A histidine in a surface loop, with hydrophobic side chains close by, marks the site on our target, the ascorbate-specific PTS system EIIA component from Bacillota. The structures and binding effects described here are all computed estimates that experiments would have to confirm.

The target: MLSTIVKPEYIQLKQEVHSFEEAIELAMSPLLKGGAVTQEYVKKVMEIYKETGPYIVITKHVALPHAPTEYGALATAMGITTLKVPVESGHETNDPVRYLFSLSAADGEKHLKALSELVAFLSDDKFLTMLDNATTKEEIINYIKKEEGNE

The starting 64-residue minibinder: SVVDPQIAMIKRKYDAIKDRLPQEDKEDFEFNLKFLEDNKDDPKIAKRDVILHMVMLSMSIANL

The predicted pose of the binder on its target:
């Protein structure tokens, strides 16, 4: 479940950045500080973006920064970062990016279920509206838990 | 269909990398793409599955 891998300390609201590269670093920072990923993992996320382009921008306004587990995903975790001013990633149709869901995928089955839930949330326009209106990290966690309790 | 441009983009991005993917990843991607194409007139399924395909591509690219 998404609510088991997202914590208040992994949530950063209305952050200021000046580039998509800065946004990636910022989005990974709580997972690094919390011990869910290594610095090598964060570096690899950036390298993949620079080498392959903005494939991590998975839908309108939304990025999913991640790298292979072997580069230092130590615990399965997801960060949520929203930007005060959105940034350009270079994606042909999904820019600008305002929301980043940083992922550490250390546990195959657990993160697959969480990703499936994230996709379902992102397909519902109410989810991003909730993120924009939330003033506390707890509002976001409570929204996710409530929706998971509904069928 | 509203998602036809996104499906075309997904196919282009997949075609660019598919020869580098494991056979299991190619089979999974193509199965799910056919499901999306068969259901693209259902807005809820189509929107969800476009996002899912972009996630799948993003995960596959990371492992190349």
């Amino acid at each position: 479940m998404l609510s088991t891998i997202v914590k208040p300390e992994y949530i950063q609201l209305k952050q200021e950045v000046h580039s998509f590269e800065e946004a990636i670093e910022l989005a990974m920072s709580p997972l690094l500080k919390g011990g869910a990923v290594t610095q090598e993992y964060v570096k690899k996320v950036m390298e993949i973006y620079k080498e392959t382009g903005p494939y991590i921008v998975i839908t309108k306004h939304v990025a999913l920064p991640h790298a292979p587990t072997e580069y230092g995903a130590l615990a399965t975790a997801m960060g949520i970062t929203t930007l005060k001013v959105p940034v350009e990633s270079g994606h042909e149709t999904n820019d600008p990016v305002r929301y980043l869901f940083s992922l550490s995928a250390a546990d195959g089955e657990k993160h697959l279920k969480a990703l499936s839930e994230l996709v379902a949330f992102l397909s519902d326009d109410k989810f991003l509206t909730m993120l924009d209106n939330a003033t506390t990290k707890e509002e976001i966690i409570n929204y996710i838990k409530k929706e998971e309790g509904n069928e | 269909s509203v998602v036809d441009p996104q499906i075309a983009m997904i196919k282009r991005k997949y075609d660019a990398i598919k020869d580098r993917l494991p056979q299991e990843d190619k089979e999974d991607f193509e199965f799910n793409l056919k499901f999306l194409e068969d259901n693209k007139d259902d807005p809820k399924i189509a929107k969800r599955d476009v996002i899912l395909h972009m996630v799948m591509l993003s995960m596959s690219i990371a492992n190349l």

That histidine is the target's His66. The binder lays its third helix across the site, with Ser58 and Met59 against the histidine and Ile51 among target Thr59, Val119, Leu122 and Ser123. Its first helix reaches target Tyr55, His91 and Glu92. Each mutant is built on the best design so far, the incumbent, and compared with it.

## Valine at 58, lysine at 54

Do K13L, R48K, M54K and S58V raise, lower or preserve binding? They lower predicted binding sharply. Binder Ser58 hydrogen-bonds to target His66 and the Tyr55 backbone, whereas valine only rests against target Tyr55 and Ile58. Lysine at 54 also gives up methionine's contact with target Ile58. Either loss could matter.

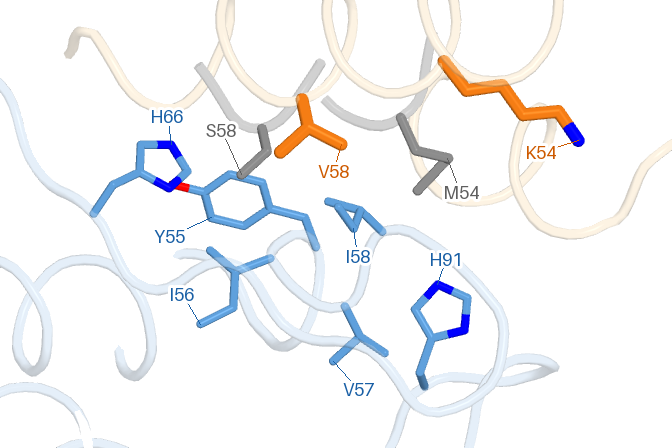
S58V and M54K near target Tyr55, Ile58 and His66, with old side chains gray, new ones orange and target residues blue. In every panel, a dashed line is a polar contact in that particular model; the text goes by what most predictions agree on, which may be fewer bonds.

## An aromatic ring at 59

How does a mutant with M9E and M59F compare with the incumbent? It probably outperforms it, and both mutations carry forward. Binder Phe59 keeps methionine's contact with target His66 and adds Leu103 and Leu115. Binder Glu9 lands near the like charge of target Glu92, so the ring's extra hydrophobic packing is the likelier source of the gain.

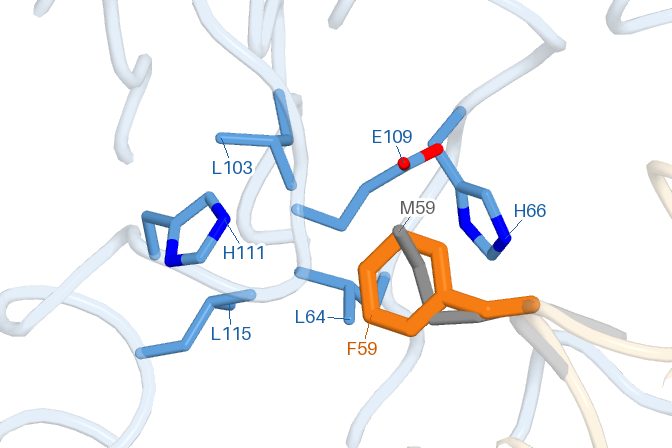
M59F among target His66, Leu103 and Leu115.

## Moving the aromatics

Is binding gained or reduced with R48Y, I51Y, V55W and F59S? Greatly reduced, by prediction. No reliable complex emerges, so the new contacts are unknown. Plausibly, large rings crowd binder positions 51 and 55 while serine abandons the target leucines.

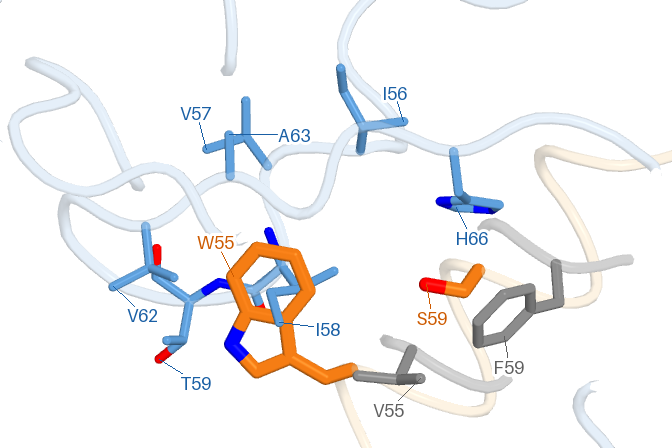
F59S and V55W, laid onto the earlier pose, near target Ile58, Thr59 and His66.

## Phenylalanine at 51

Would you expect E24L and I51F to loosen the binder's hold? Yes, the modelled hold loosens a great deal. Binder position 24 has no lasting target contact either way. Phenylalanine still meets target Thr59, Val119 and Leu122 but loses Ser123, and binder Met54 leaves target Ile58. The ring may be too bulky for the helix to seat well.

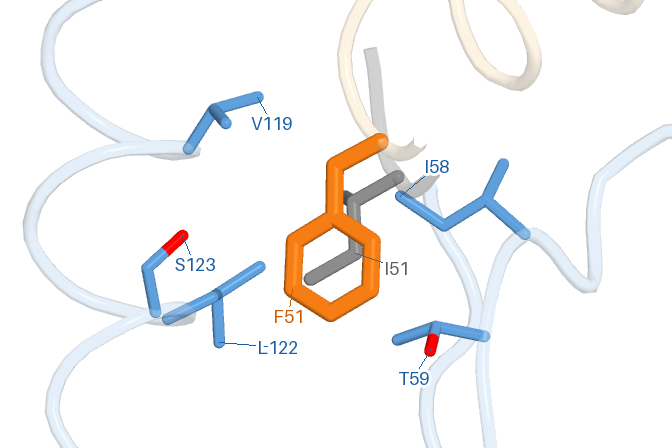
I51F beside target Thr59, Val119, Leu122 and Ser123.

## Asparagine at 58, isoleucine at 62

Should E24Q, K47L, S58N and A62I go into affinity maturation? No; they seem to undermine predicted binding badly, and the binder's placement becomes uncertain. Leucine cannot make the salt bridge from binder Lys47 to target Asp125, and larger residues at 58 and 62 may crowd target His66.

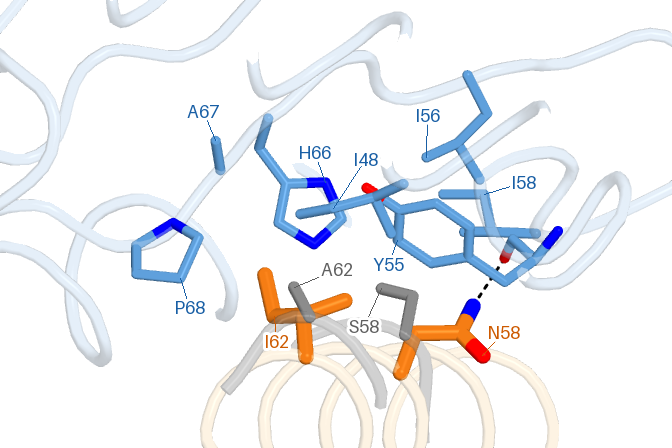
A62I and S58N near target Tyr55, His66 and Pro68.

## Isoleucine at 58, lysine at 54

Do K13L, R48K, M54K and S58I raise binding, lower it or leave it alone? They lower computed binding steeply, leaving no dependable pose. This is the first mutant with isoleucine in place of valine, and the shared mutations prevent us from blaming binder position 58 alone.

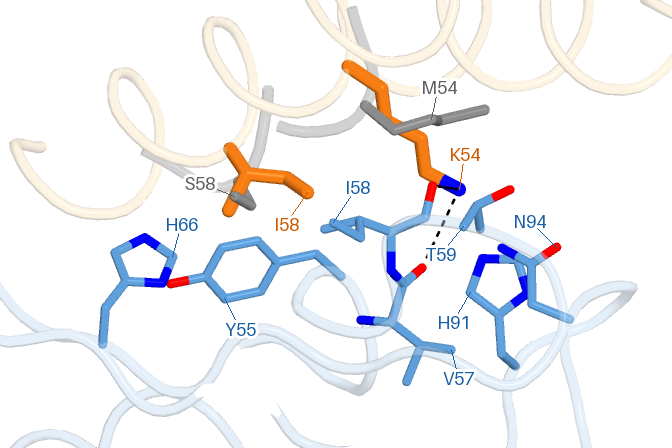
S58I and M54K near target Tyr55, Ile58 and His66.

## Threonine at 48, phenylalanine at 62

How do R48T and A62F fare against the incumbent? The mutant probably underperforms it. Both original residues only graze the target. Binder Thr48 now hydrogen-bonds to target Ser123, and binder Phe62 lies against target Ile48, His66, Ala67 and Pro68. However, binder Phe59 loses target Leu103, suggesting that bulk at 62 disturbs more valuable packing nearby.

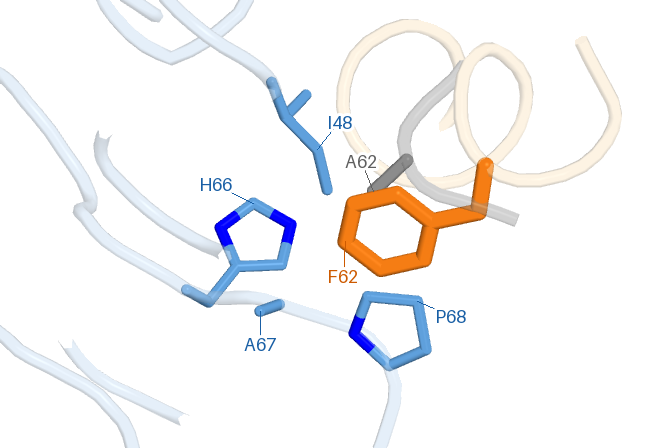
A62F beside target Ile48, His66, Ala67 and Pro68.

## Glutamine at 9, isoleucine at 55

Is binding gained or reduced with P5S, E9Q, V55I and S60L? Gained, in the prediction, and this becomes the incumbent. Binder Gln9 replaces a likely repulsion with hydrogen bonds to target Glu92 and Thr93. Binder Ile55 brings a little more hydrocarbon to valine's partners, target Ile58 and Leu64, and binder Arg48 settles against target Val119. Positions 5 and 60 stay clear of the target, though indirect effects are possible.

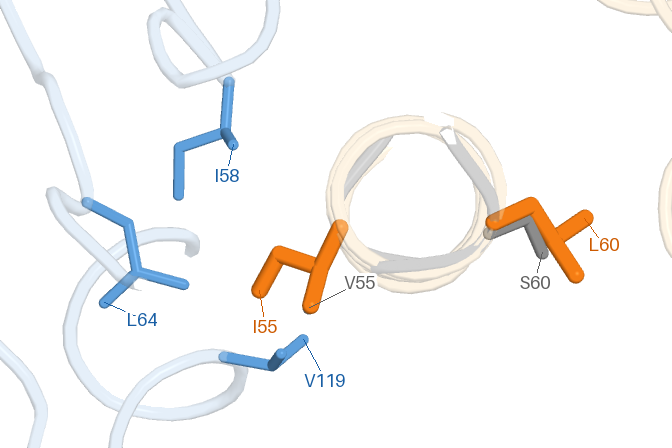
V55I and S60L with target Ile58, Leu64 and Val119.

## Tyrosine at 47, serine at 51

Would K47Y, I51S, S58T and I61M loosen the hold? Yes, the predicted hold is far weaker, with no trustworthy pose to inspect. Tyrosine lacks the charge that pairs binder Lys47 with target Asp125, and serine is probably too small and polar to cover target Val119 and Leu122.

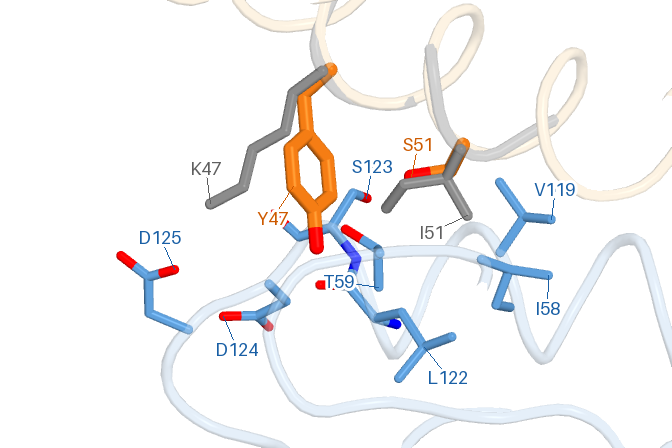
K47Y and I51S, laid onto the earlier pose, near target Val119, Leu122, Ser123 and Asp125.

## Tyrosine at 51, leucine at 55

Do K47N, I51Y, I55L and A62V belong in affinity maturation? No; they are expected to damage binding severely. The complex is too uncertain to show why, but this mutant again removes the binder's charge at 47 and puts a ring at 51.

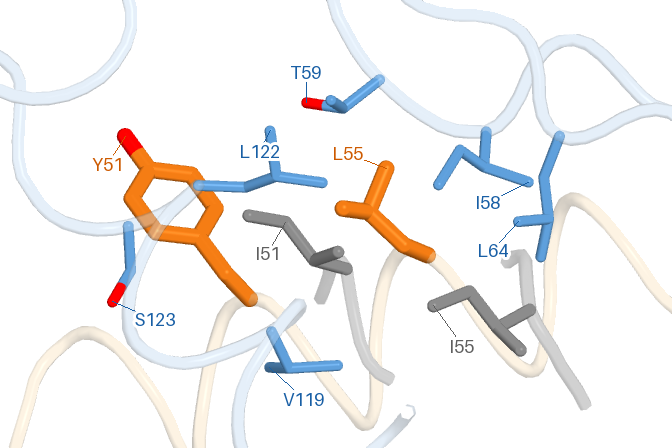
I51Y and I55L, laid onto the earlier pose, near target Ile58, Leu64 and Val119.

## Valine at 61

Do D15N, L52K, H53L and I61V raise, lower or preserve binding? They raise predicted binding, and all four carry forward. Local contacts explain little: binder Val61 meets target Thr52 and Tyr55 as isoleucine does, position 52 still just brushes target Val119, and 15 and 53 have no stable target partner. The gain may arise elsewhere, as binder Asp25 forms a salt bridge with target Lys110 and binder Phe59 reaches target Glu109.

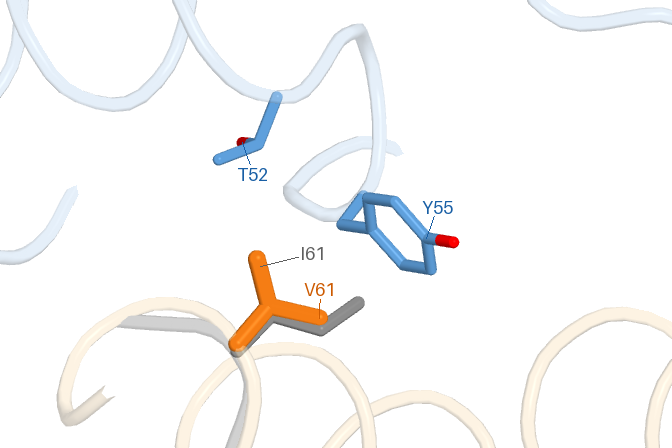
I61V beside target Thr52 and Tyr55.

## Methionines at 59 and 62

How does a mutant with R12D, S58I, F59M and A62M measure up? It probably falls far short of the incumbent. The binder shifts, with its Met62 reaching target Leu103, Ser104 and Ala105, and its Met59 leaving target His66 for His111 and Leu112. The salt bridges to target Glu92 and Lys110 disappear, and the new packing apparently cannot compensate.

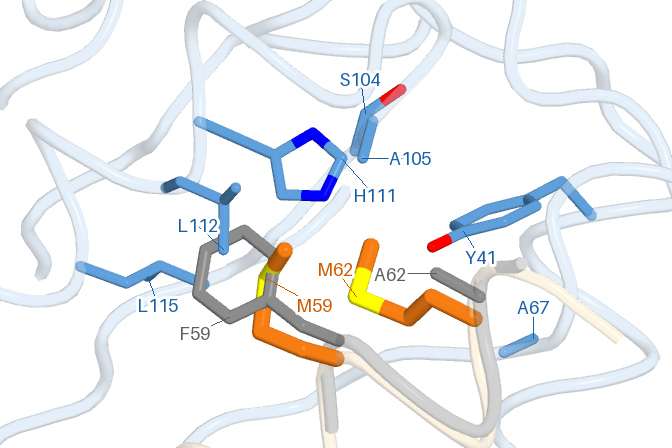
A62M and F59M, with the old binder laid onto the new pose, near target Ser104, Ala105, His111 and Leu115.

## Alanine at 58, leucine at 59

Is binding gained or reduced with Q9M, I55V, S58A and F59L? Neither; predicted binding is about the same, so the incumbent stays. Binder Leu59 keeps target His66 and Leu115, binder Val55 keeps target Ile58, and binder Met9 trades hydrogen bonds for packing against target His91 and Glu92. Binder Ala58 hydrogen-bonds to target His66 through its backbone, suggesting that smallness matters more there than serine's hydroxyl.

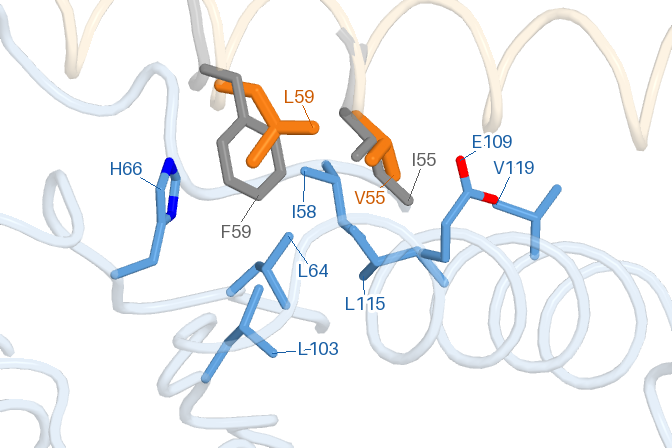
F59L and I55V near target Ile58, Leu64, His66 and Leu115.

## Tyrosine at 9, glutamine at 51

Would you expect Q9Y and I51Q to loosen the grip? Yes, the computed grip weakens greatly. Binder Gln51 gains a hydrogen bond to target Ser123 but loses Val119, while binder Tyr9 hydrogen-bonds to target His91 instead of Glu92 and Thr93. Binder Phe59 also slips off target Leu103 and Glu109. Placing a polar amide in isoleucine's largely hydrophobic seat is a likely cost.

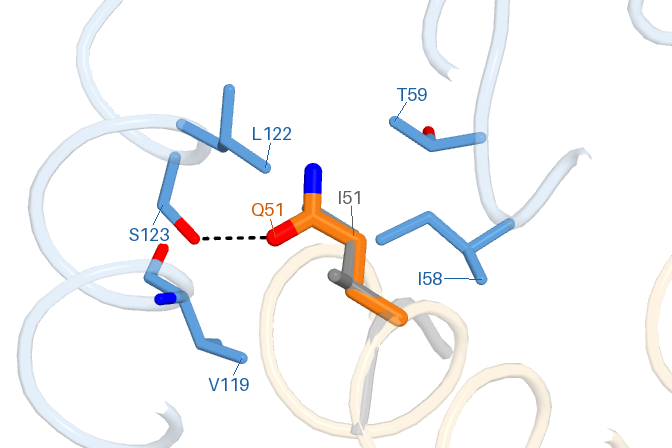
I51Q beside target Thr59, Val119, Leu122 and Ser123.

## Phenylalanine at 55, methionine at 58

Should I55F and S58M go into affinity maturation? No; they seem to weaken modelled binding. Binder Phe55 adds target Leu115, Leu118, Val119 and Leu122, and binder Met58 presses against target Tyr55, Ile56, Ile58 and Leu64, where serine makes only light contact. These richer contacts don't explain the decline, though crowding might.

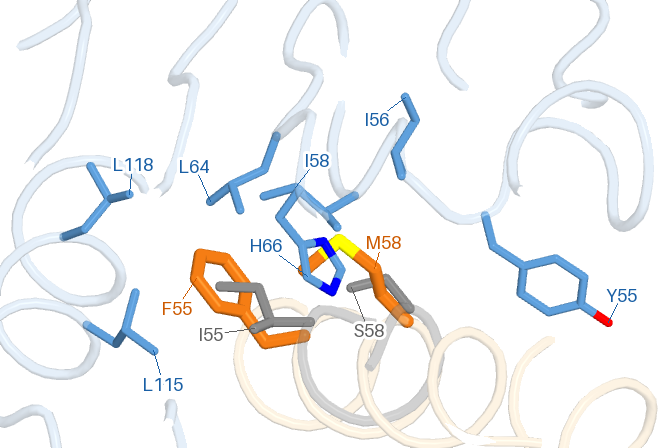
I55F and S58M among target Tyr55, Ile58, Leu64 and Leu115.

## Aspartate at 59, threonine at 62

Do F59D and A62T raise, lower or preserve binding? They lower predicted binding drastically. Binder Asp59 hydrogen-bonds to target His66 and His111 but forfeits Leu103 and Leu115, while binder Thr62 adds target Ile48 and Ala67. The hydrogen bonds probably cannot repay both the lost packing and the cost of pulling a carboxylate out of water.

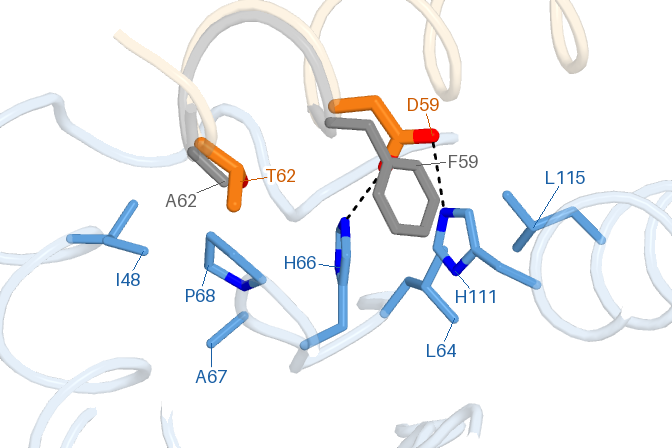
F59D and A62T near target His66, Pro68, His111 and Leu115.

## Histidine at 59, glutamine at 54

How do R12K, K13V, M54Q and F59H compare with the incumbent? The mutant probably underperforms it by a wide margin. Binder His59 keeps target Leu115 and hydrogen-bonds to target His66 and His111, but misses Leu103. Binder Lys12 fails to keep arginine's salt bridge to target Glu92, and the bridge to target Lys110 goes too. The more polar ring and the lost charge pairs may both contribute.

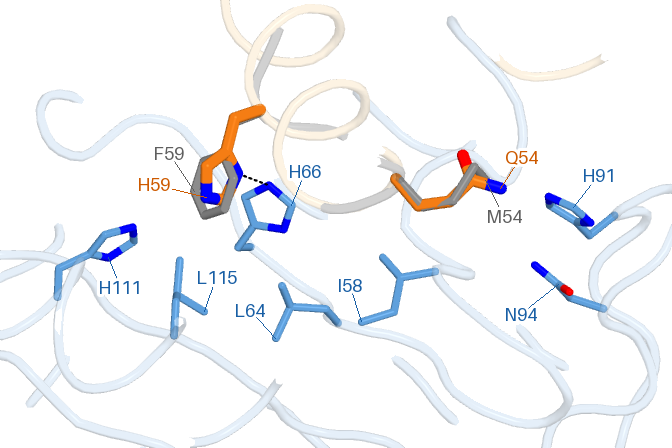
F59H and M54Q near target Ile58, His66, His111 and Leu115.

## What this target wants

The best design overall is the mutant that adds D15N, L52K, H53L and I61V to the inherited P5S, M9Q, V55I, M59F and S60L. It is predicted to bind far better than the starting design, with a confidently modelled interface.

Its sequence: SVVDSQIAQIKRKYNAIKDRLPQEDKEDFEFNLKFLEDNKDDPKIAKRDVIKLMIMLSFLVANL

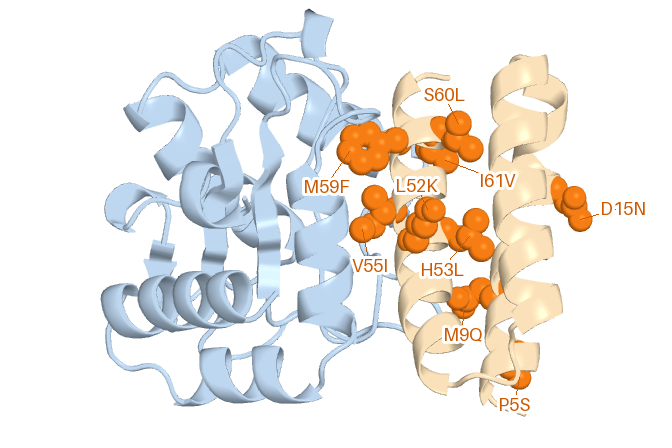
The whole final complex, with the target pale blue, the binder pale orange and side chains that differ from the start as orange spheres.

Because mutations always arrive in groups, each position's preference is an inference. The predictions favor a closely fitted hydrophobic face on the binder's third helix. That means isoleucine at 51 against target Val119 and Leu122, methionine at 54 and isoleucine or valine at 55 against target Ile58, and phenylalanine at 59 against target His66, Leu103 and Leu115. Leucine also appears acceptable at 59, and valine or isoleucine at 61 covers target Thr52 and Tyr55. Near the histidine, small binder residues do best: serine or alanine at 58, and alanine at 62.

Around that face, the predictions favor complementary polar groups. The binder's Lys47, Arg12 and Asp25 pair with the target's Asp125, Glu92 and Lys110, respectively, and binder Gln9 hydrogen-bonds to target Glu92 and Thr93, although position 9 seems more forgiving.

The predictions disfavor polar replacements at binder positions 51, 54 and 59, aromatic rings at 51 and 55, larger residues at 58 and 62, and removal of the binder's Lys47 or Arg12. On this surface, the right size and chemistry seem to matter more than extra contact.